A tyrosine on a helix, flanked by an aspartate and a lysine, marks this site on a conjugal transfer nickase/helicase domain-containing protein from Erwiniaceae. An acidic loop and the target's N-terminus lie nearby, and the binder is an antibody Fv. Every structure here, and every gain, loss or lack of change, is estimated by computation rather than measured.

Target sequence: MLPESAPAGEESISEVSRQESGKPEITDGEGFLQWLRQSVTDGTLSVNERDSVLHILARFIFVASPDIFYKYLSSAGDDIQDKHQLQKSFEALSVHHSRNGKGLYHYHKYDEPDKSGRFIKVSGYMIETNLIFRKGSCPPDSIWLSPRS

Starting antibody: VH: EVQLQESGPSLVKPSQTLSLTCSVTGDSVSSSQRSWIRKFPGNKLEYMGYISSRGSTNYHPSLKSRISITRDTSKNQHYLQLSSVTTEDTATYYCANSELSYWGEGTLVTVSA VL: DIVLTQSPATLSVTPGDSVSLSCRASQSIKFAVHWYQQKSHESPRLLIKYAELRYSGIPSRFSGSGSGTDFTLSINSVETEDFGMYFCQQSKRQPLTFGGGTKLEIK

The two are predicted to dock like this:
Amino acid sequence: MLPESAPAGEESISEVSRQESGKPEITDGEGFLQWLRQSVTDGTLSVNERDSVLHILARFIFVASPDIFYKYLSSAGDDIQDKHQLQKSFEALSVHHSRNGKGLYHYHKYDEPDKSGRFIKVSGYMIETNLIFRKGSCPPDSIWLSPRS
Amino acid sequence: EVQLQESGPSLVKPSQTLSLTCSVTGDSVSSSQRSWIRKFPGNKLEYMGYISSRGSTNYHPSLKSRISITRDTSKNQHYLQLSSVTTEDTATYYCANSELSYWGEGTLVTVSA
Amino acid sequence: DIVLTQSPATLSVTPGDSVSLSCRASQSIKFAVHWYQQKSHESPRLLIKYAELRYSGIPSRFSGSGSGTDFTLSINSVETEDFGMYFCQQSKRQPLTFGGGTKLEIK
């Protein structure tokens, strides 16, 4: 739960207000996706820790919901008022994988990496890793998540 | 299982440098931000700063002139150094992960002549 | 710095009572508030993330609510293991800050 804003002494490009007329507007969902890429690149979102909101699963990134949206709305998305509208705008990009018309995936997240004992159910979107990572820079798979059985 | 453990001296004299080690098991020290927090007598918590996954640091403004957080990926450890200590630095010191969901056991450091 | 003010400083209750603990921020932090429990001789334990998301393994009697500047941690039917210190923490802006804490003690 580290700072949602950039460190002092550097200008935060992601939070700088733009006042130039004529620039194309992007949707809330597009802004969210851009933020996700930037945050992975900057190292401000952790990946593959037990409590990370991002987990690598083969060629996909599991993006924990609703956690990820709260995190965005409290940082670069501070000007967005409606989480539900944001979530719908993201889904409209159709970059997440769906199965039988359902876009959320459900996994078990274990307390132990050998996947024994206690777990909780987690939900999230599956996005292909190439939307976030350059080829060859993707971390190995998460040790914490297992498909729901 | 992810475990964090602080180690270092429990007694430090004024004007000396406080040096603590956080040993990380079950996770890589460089995979995420690594934080130091302290709790003063009277139950006041202060976030001291962190070292990022890329090795850059961010420190509480009141500590900037005296604090250093570093790491050693080969030993899977990160370190806190606090120079020119006074009795006001007496506290229990904790290391934690980026989400502040895993904390070490804490180590009491007393600054006394 | 964002100041988090917790009230009351102390709550004295009997097991089985339901209680609410307050955390107020000096400026809006939207949902970026997190709640911790710390019992004697233990490390802080994360209870609630982002105002209302219960952390893994936390009993359902703990819940959080609020946004902006006013936040509440609720404990429905306090159990004997719940006595100890409770802290809120904000992650909206550097430096990260903690509230002064509420002590939950047996009456």

Numbering is sequential along each chain. Antibody residues are marked heavy or light, and the others belong to the target. At the start, the light chain covers the helix bearing D67, Y70 and K71, while both chains meet the E49–D51 loop and the N-terminus. Each candidate is compared with the parent sequence, the best design so far.

## Candidate 1

What happens with heavy S98→A + light Y55→A + light L96→F?

The candidate ranks far lower, and no reliable complex is predicted. In the parent sequence, heavy S98 hydrogen-bonds to E49, light Y55 hydrogen-bonds to D51, and light L96 rests against P3. The alanines remove hydroxyls suited to those carboxylates, a plausible cost, though the bulkier phenylalanine could also contribute.

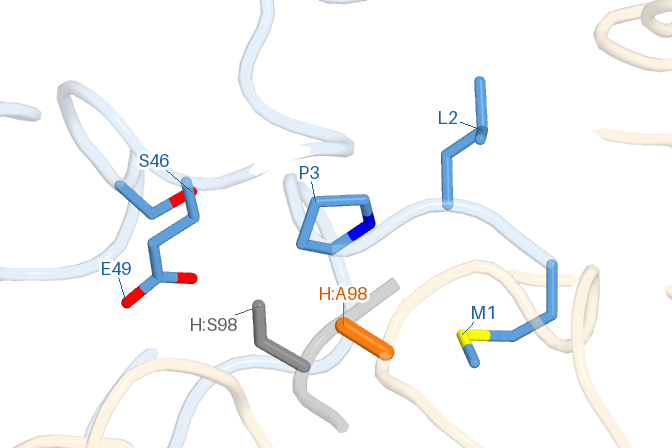
Heavy S98→A, with the old side chain gray, the new one orange, and target M1, L2, P3, S46 and E49 blue. Throughout, dashed lines are the polar contacts of just the one model drawn; the description keeps to bonds found in a majority of the models.

## Candidate 2

How does heavy S32→Q + heavy N58→Y + light Y55→N fare?

Predicted affinity decreases sharply, and the antibody's placement is too uncertain to show new contacts. Heavy S32 previously bonds to E49, while heavy N58 only grazes P7. Asparagine at light 55 can donate a hydrogen bond, but may be too short to reach D51 as tyrosine does.

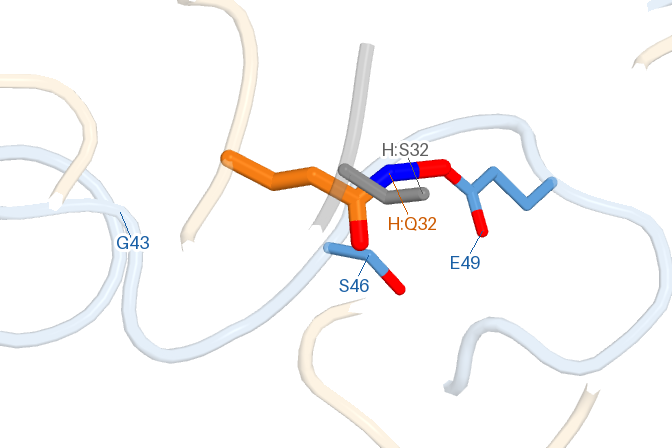
Heavy S32→Q beside target G43, S46 and E49.

## Candidate 3

What comes of heavy S32→G + light F31→Y + light K49→R?

This candidate ranks higher and becomes the parent sequence. Glycine gives up the heavy S32 hydrogen bond to E49, but neighbouring heavy S31 takes it up, perhaps helped by a more flexible backbone. Light Y31 keeps a ring against Y70, and light R49 preserves the salt bridge to D67 while also reaching M1. The gain belongs to the edits as a group.

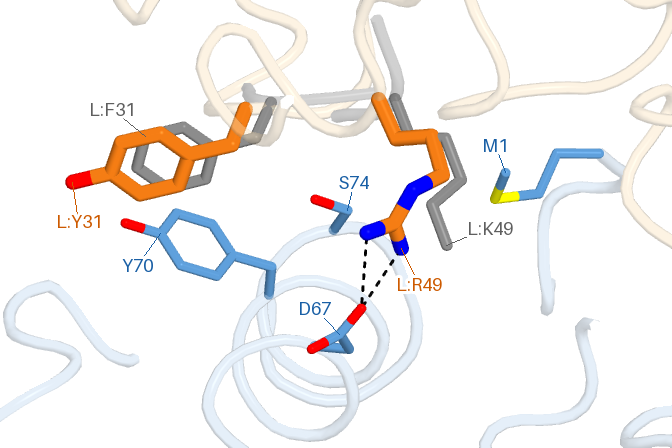
Light F31→Y + light K49→R with target M1, D67, Y70 and S74.

## Candidate 4

Where does light L53→I + light S91→N rank?

It ranks lower. Light L53 lies against D67 and Y70, whereas isoleucine, which branches closer to the backbone, keeps only Y70. Light N91 loses the serine's contact with M1, and heavy R54 leaves G43. Looser packing is a likely explanation.

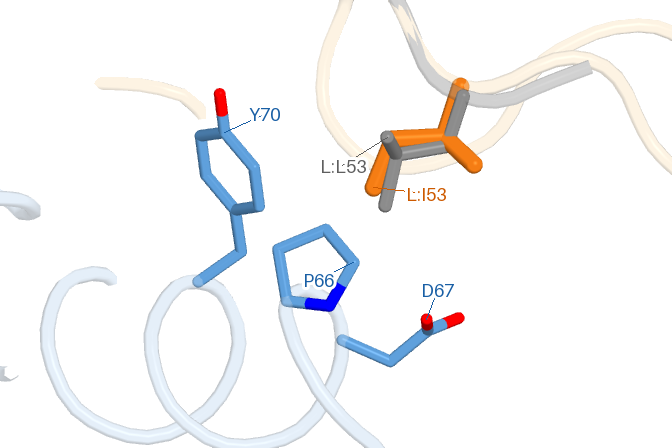
Light L53→I beside target P66, D67 and Y70.

## Candidate 5

What is the effect of heavy E99→W + light R93→Y?

There is a large decrease in predicted affinity. Heavy E99 forms a salt bridge with K71. Tryptophan touches D51, V53 and K71 and bonds to the D51 backbone, but offers the lysine no opposite charge. The antibody shifts, and heavy V2 parts from W144, suggesting that the large ring fits poorly. Light 93 makes no lasting contact in either form.

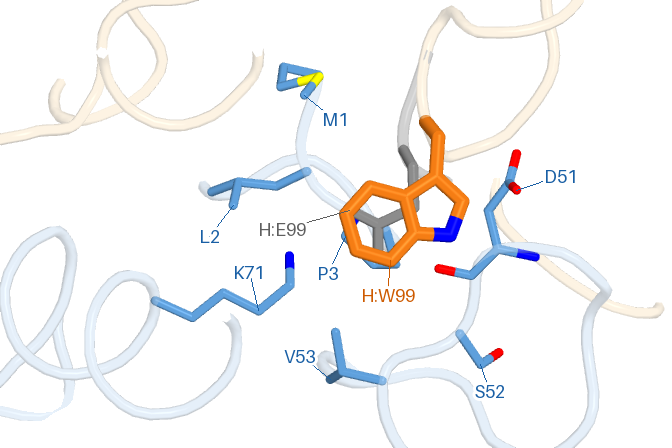
Heavy E99→W with target M1, D51, V53 and K71.

## Candidate 6

How does heavy S101→N + light Y31→I compare?

It ranks far below the parent sequence, with no dependable binding arrangement. The edits replace a small hydroxyl bonded to D51 and a flat ring lying against Y70. A longer amide and a branched aliphatic group may suit those places less well, but there are no new contacts to check this against.

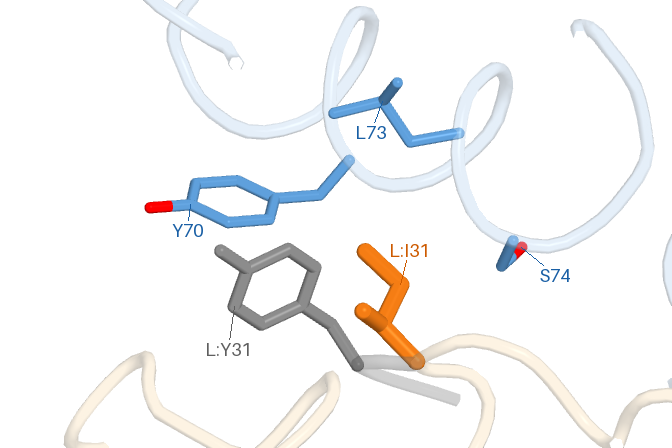
Light Y31→I near target Y70, L73 and S74.

## Candidate 7

What follows from heavy D27→E + light L53→F + light Y55→H?

Predicted affinity decreases. Heavy E27 still holds a negative charge near E49, and light F53 trades D67 for P66 while staying on Y70. Light H55 only brushes D51, without the tyrosine's hydrogen bond, and light E52 loses its bond to Y70. These losses may outweigh a new bond from heavy Y102 to R50.

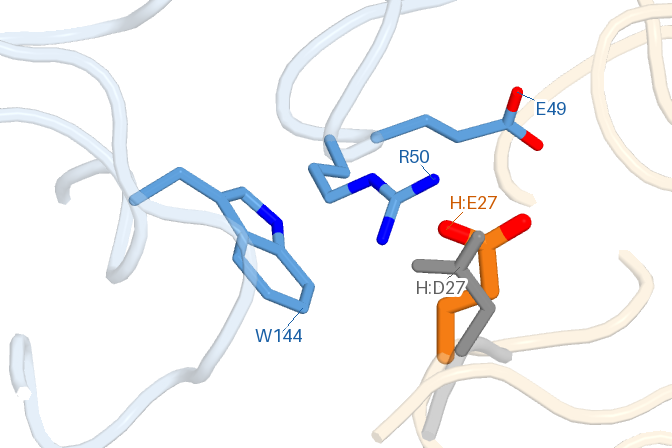
Heavy D27→E with target E49, R50 and W144.

## Candidate 8

What does heavy E99→Y + light Y50→F do?

The pair ranks lower. Heavy Y99 bonds to S46 and touches L2, D51 and S52, but the salt bridge to K71 is gone. Light F50 stays against Y70 and K71, yet leaves M1 and lacks the hydroxyl that bonds to the lysine. Both edits take polar partners from K71, which may explain the result.

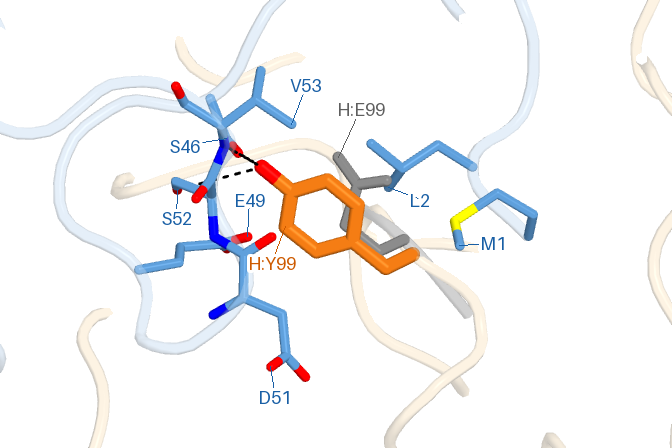
Heavy E99→Y among target L2, S46, D51 and S52.

## Candidate 9

How does the design respond to heavy Y50→I + light S91→R?

Its predicted affinity decreases greatly. Heavy 50 has no persistent target contact before or after. Light S91 sits against M1, whereas arginine finds no stable partner. The antibody moves, losing the heavy S31 bond to E49 and the heavy V2 contact with W144. A long, charged side chain may be hard to accommodate near the target's N-terminus.

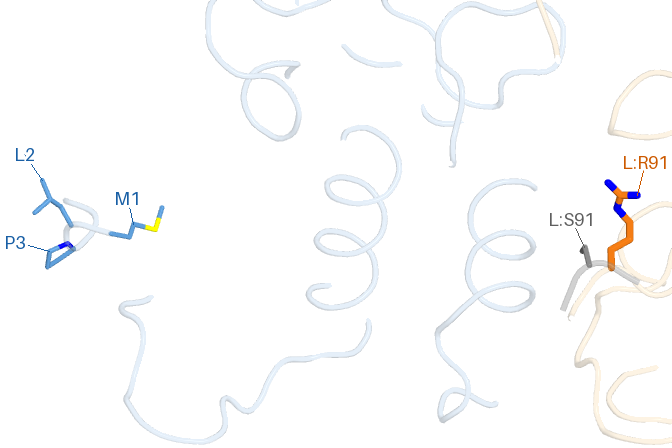
Light S91→R with target M1, L2 and P3.

## Candidate 10

What results from heavy G32→S + heavy E99→D?

The candidate ranks much lower. Aspartate keeps the charge of heavy E99 but is a carbon shorter, and it sits near the like-charged D51 without bridging to K71. The restored heavy S32 only skims D51, and heavy S31 loses its bond to E49. Reach seems to matter alongside charge at heavy 99, although the serine may share the blame.

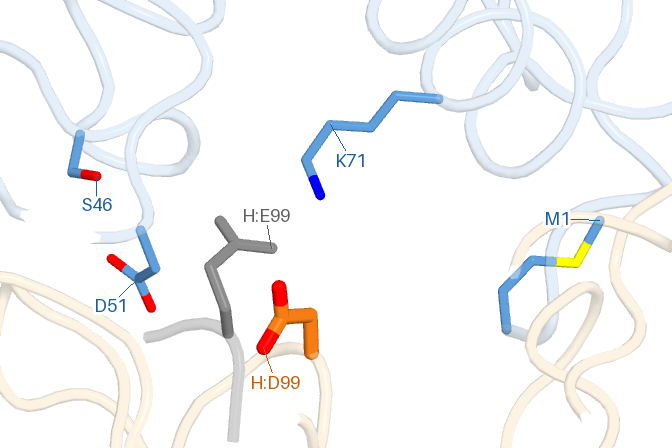
Heavy E99→D with target M1, S46, D51 and K71.

## Candidate 11

Where does heavy Y102→W + light Y50→F + light L53→V land?

It ranks far lower. Heavy W102 keeps R50 and adds D111, but light F50 loses K71, and the smaller light V53 exchanges D67 for P66. The antibody settles differently, with heavy V2 off W144. An altered fit along the helix could contribute, as could the tryptophan's bulk.

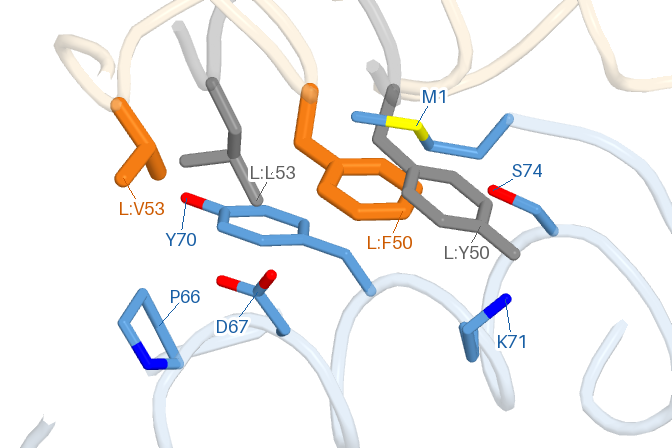
Light Y50→F + light L53→V beside target P66, D67, Y70 and K71.

## Candidate 12

What changes with light Y31→F + light Y55→D?

Predicted affinity decreases steeply. Light F31 still lies against Y70, but light D55 loses the tyrosine's hold on D51. Hydrogen bonds from heavy S31 to E49 and light S56 to R50 also disappear. The aspartate is the likelier cause, since it is short and brings negative charge toward an acidic loop.

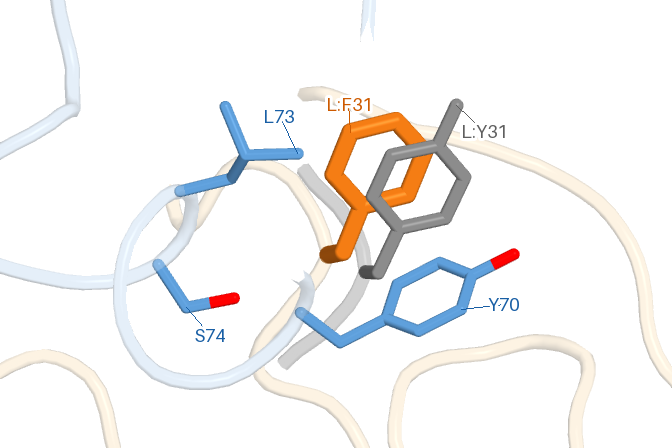
Light Y31→F near target Y70, L73 and S74.

## Candidate 13

How does heavy R54→K + heavy S98→W turn out?

It ranks much lower, and the complex cannot be modelled with confidence. In the parent sequence, heavy R54 bonds to the T41 backbone and lies along D42 and G43, while heavy S98 bonds to E49. Lysine lacks arginine's broad hydrogen-bonding head, and tryptophan may crowd the space that serine occupies.

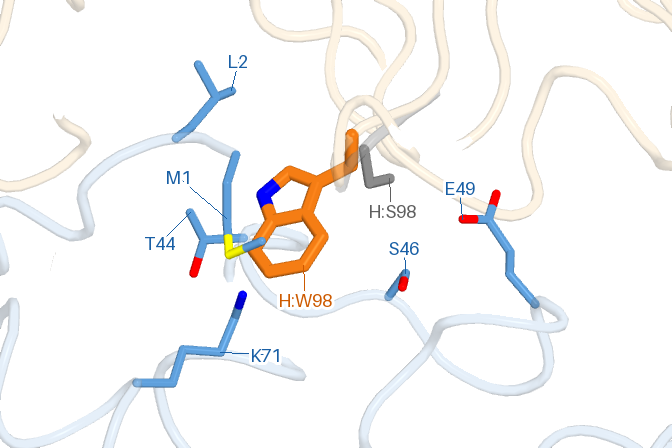
Heavy S98→W, overlaid on the parent's pose, with target M1, L2, S46 and E49.

## Candidate 14

What happens with heavy G26→S + light E52→G?

Predicted affinity increases, and both edits enter the parent sequence. Heavy S26 rests against W144, which glycine hardly reaches. Nearby, heavy D27 gains hydrogen bonds to W144 and the R50 backbone, and heavy V2 meets R50. This closer fit appears to outweigh the loss of the light E52 contact with Y70 and the light S56 bond to R50.

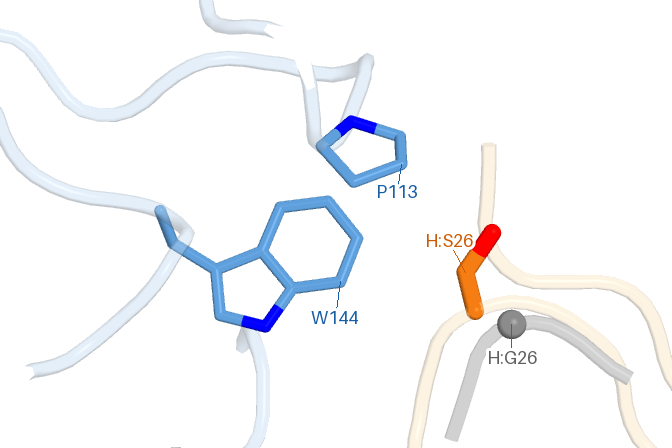
Heavy G26→S beside target P113 and W144.

## Candidate 15

How does heavy S31→R + light Y55→L + light R93→Y fare?

This combination ranks far lower. Heavy S31 touches E49 and shares a backbone hydrogen bond with V47, while arginine lies against N48 instead. Light L55 has no hydroxyl for D51 and loses contact with it. Light 93 stays peripheral, grazing S5 in place of D78, so the cost probably arises at the acidic loop.

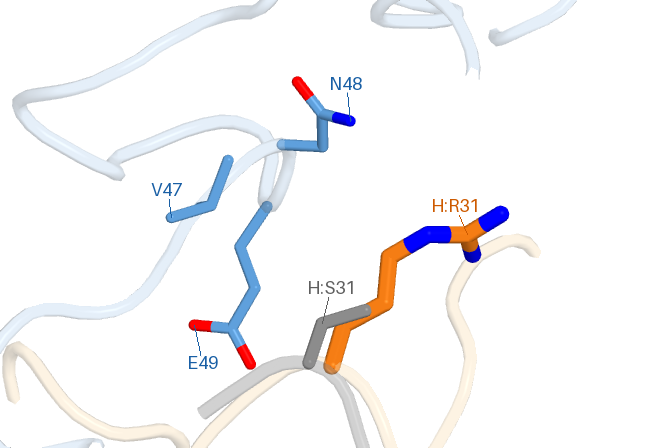
Heavy S31→R with target V47, N48 and E49.

## Candidate 16

What comes of light G52→E + light S56→G?

The candidate ranks higher and is carried forward as the parent sequence. Restored light E52 again lies against Y70 and hydrogen-bonds to it, a natural pairing of carboxylate and phenol. Light G56 has less contact with I120 than serine does, while heavy Y102 gains packing against R50. Recovering the Y70 bond plausibly helps, though the glycine's share cannot be separated.

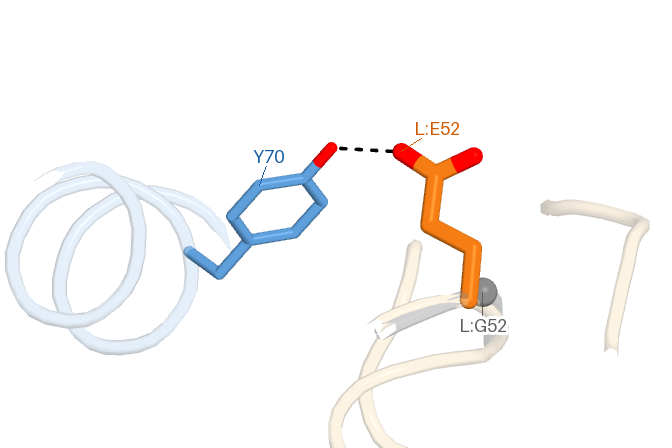
Light G52→E beside target Y70.

## Candidate 17

What is the effect of heavy Y102→W + light H34→W?

Predicted affinity decreases. Heavy Y102 bonds to R50 and lies against R50 and D51, and light H34 touches M1. Neither tryptophan keeps a stable target contact, and heavy D27 loses its bond to the R50 backbone. The larger rings apparently fit these positions less well.

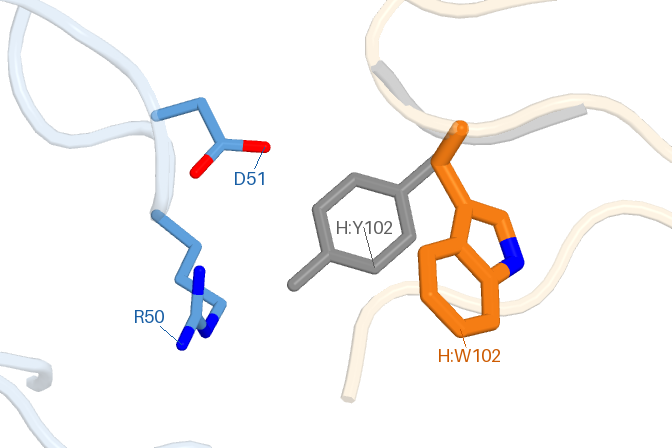
Heavy Y102→W with target R50 and D51.

## The resulting design

Which design ranks highest overall?

Candidate 16 does, ranking far above the start with a confidently predicted interface. It carries heavy G26→S + heavy S32→G + light F31→Y + light K49→R + light S56→G.

Final antibody: VH: EVQLQESGPSLVKPSQTLSLTCSVTSDSVSSGQRSWIRKFPGNKLEYMGYISSRGSTNYHPSLKSRISITRDTSKNQHYLQLSSVTTEDTATYYCANSELSYWGEGTLVTVSA VL: DIVLTQSPATLSVTPGDSVSLSCRASQSIKYAVHWYQQKSHESPRLLIRYAELRYGGIPSRFSGSGSGTDFTLSINSVETEDFGMYFCQQSKRQPLTFGGGTKLEIK

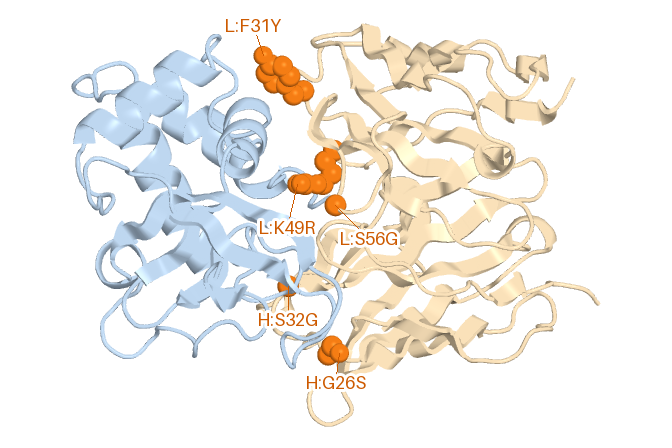
The whole final complex, with the target pale blue, the antibody pale orange, and side chains that differ from the start as orange spheres.

What does this target want from a binder?

Since the edits all come in groups, preferences at single positions are inferences. At the acidic loop, the predictions favor well-placed hydroxyls: serines at heavy 31 and 98 for E49, heavy S101 and light Y55 for D51, and heavy Y102 for R50. Small residues at heavy 26 and 32 accompany a closer fit to W144 and this loop.

Along the helix, they favor opposite charges with enough reach, namely glutamate at heavy 99 for K71 and a basic residue at light 49 for D67. Y70 is best served by aromatic rings at light 31 and 50, leucine at light 53 and glutamate at light 52. Beyond the helix, light K30 and light K92 pair with D78 in both the starting and final designs.

The predictions disfavor every candidate that replaces light Y55, heavy S98 or heavy E99, or removes the light Y50 hydroxyl. They also argue against extra bulk near M1 at light 34 and 91, and against tryptophan at heavy 98, 99 or 102, where a larger surface does not appear to make up for a lost polar partner.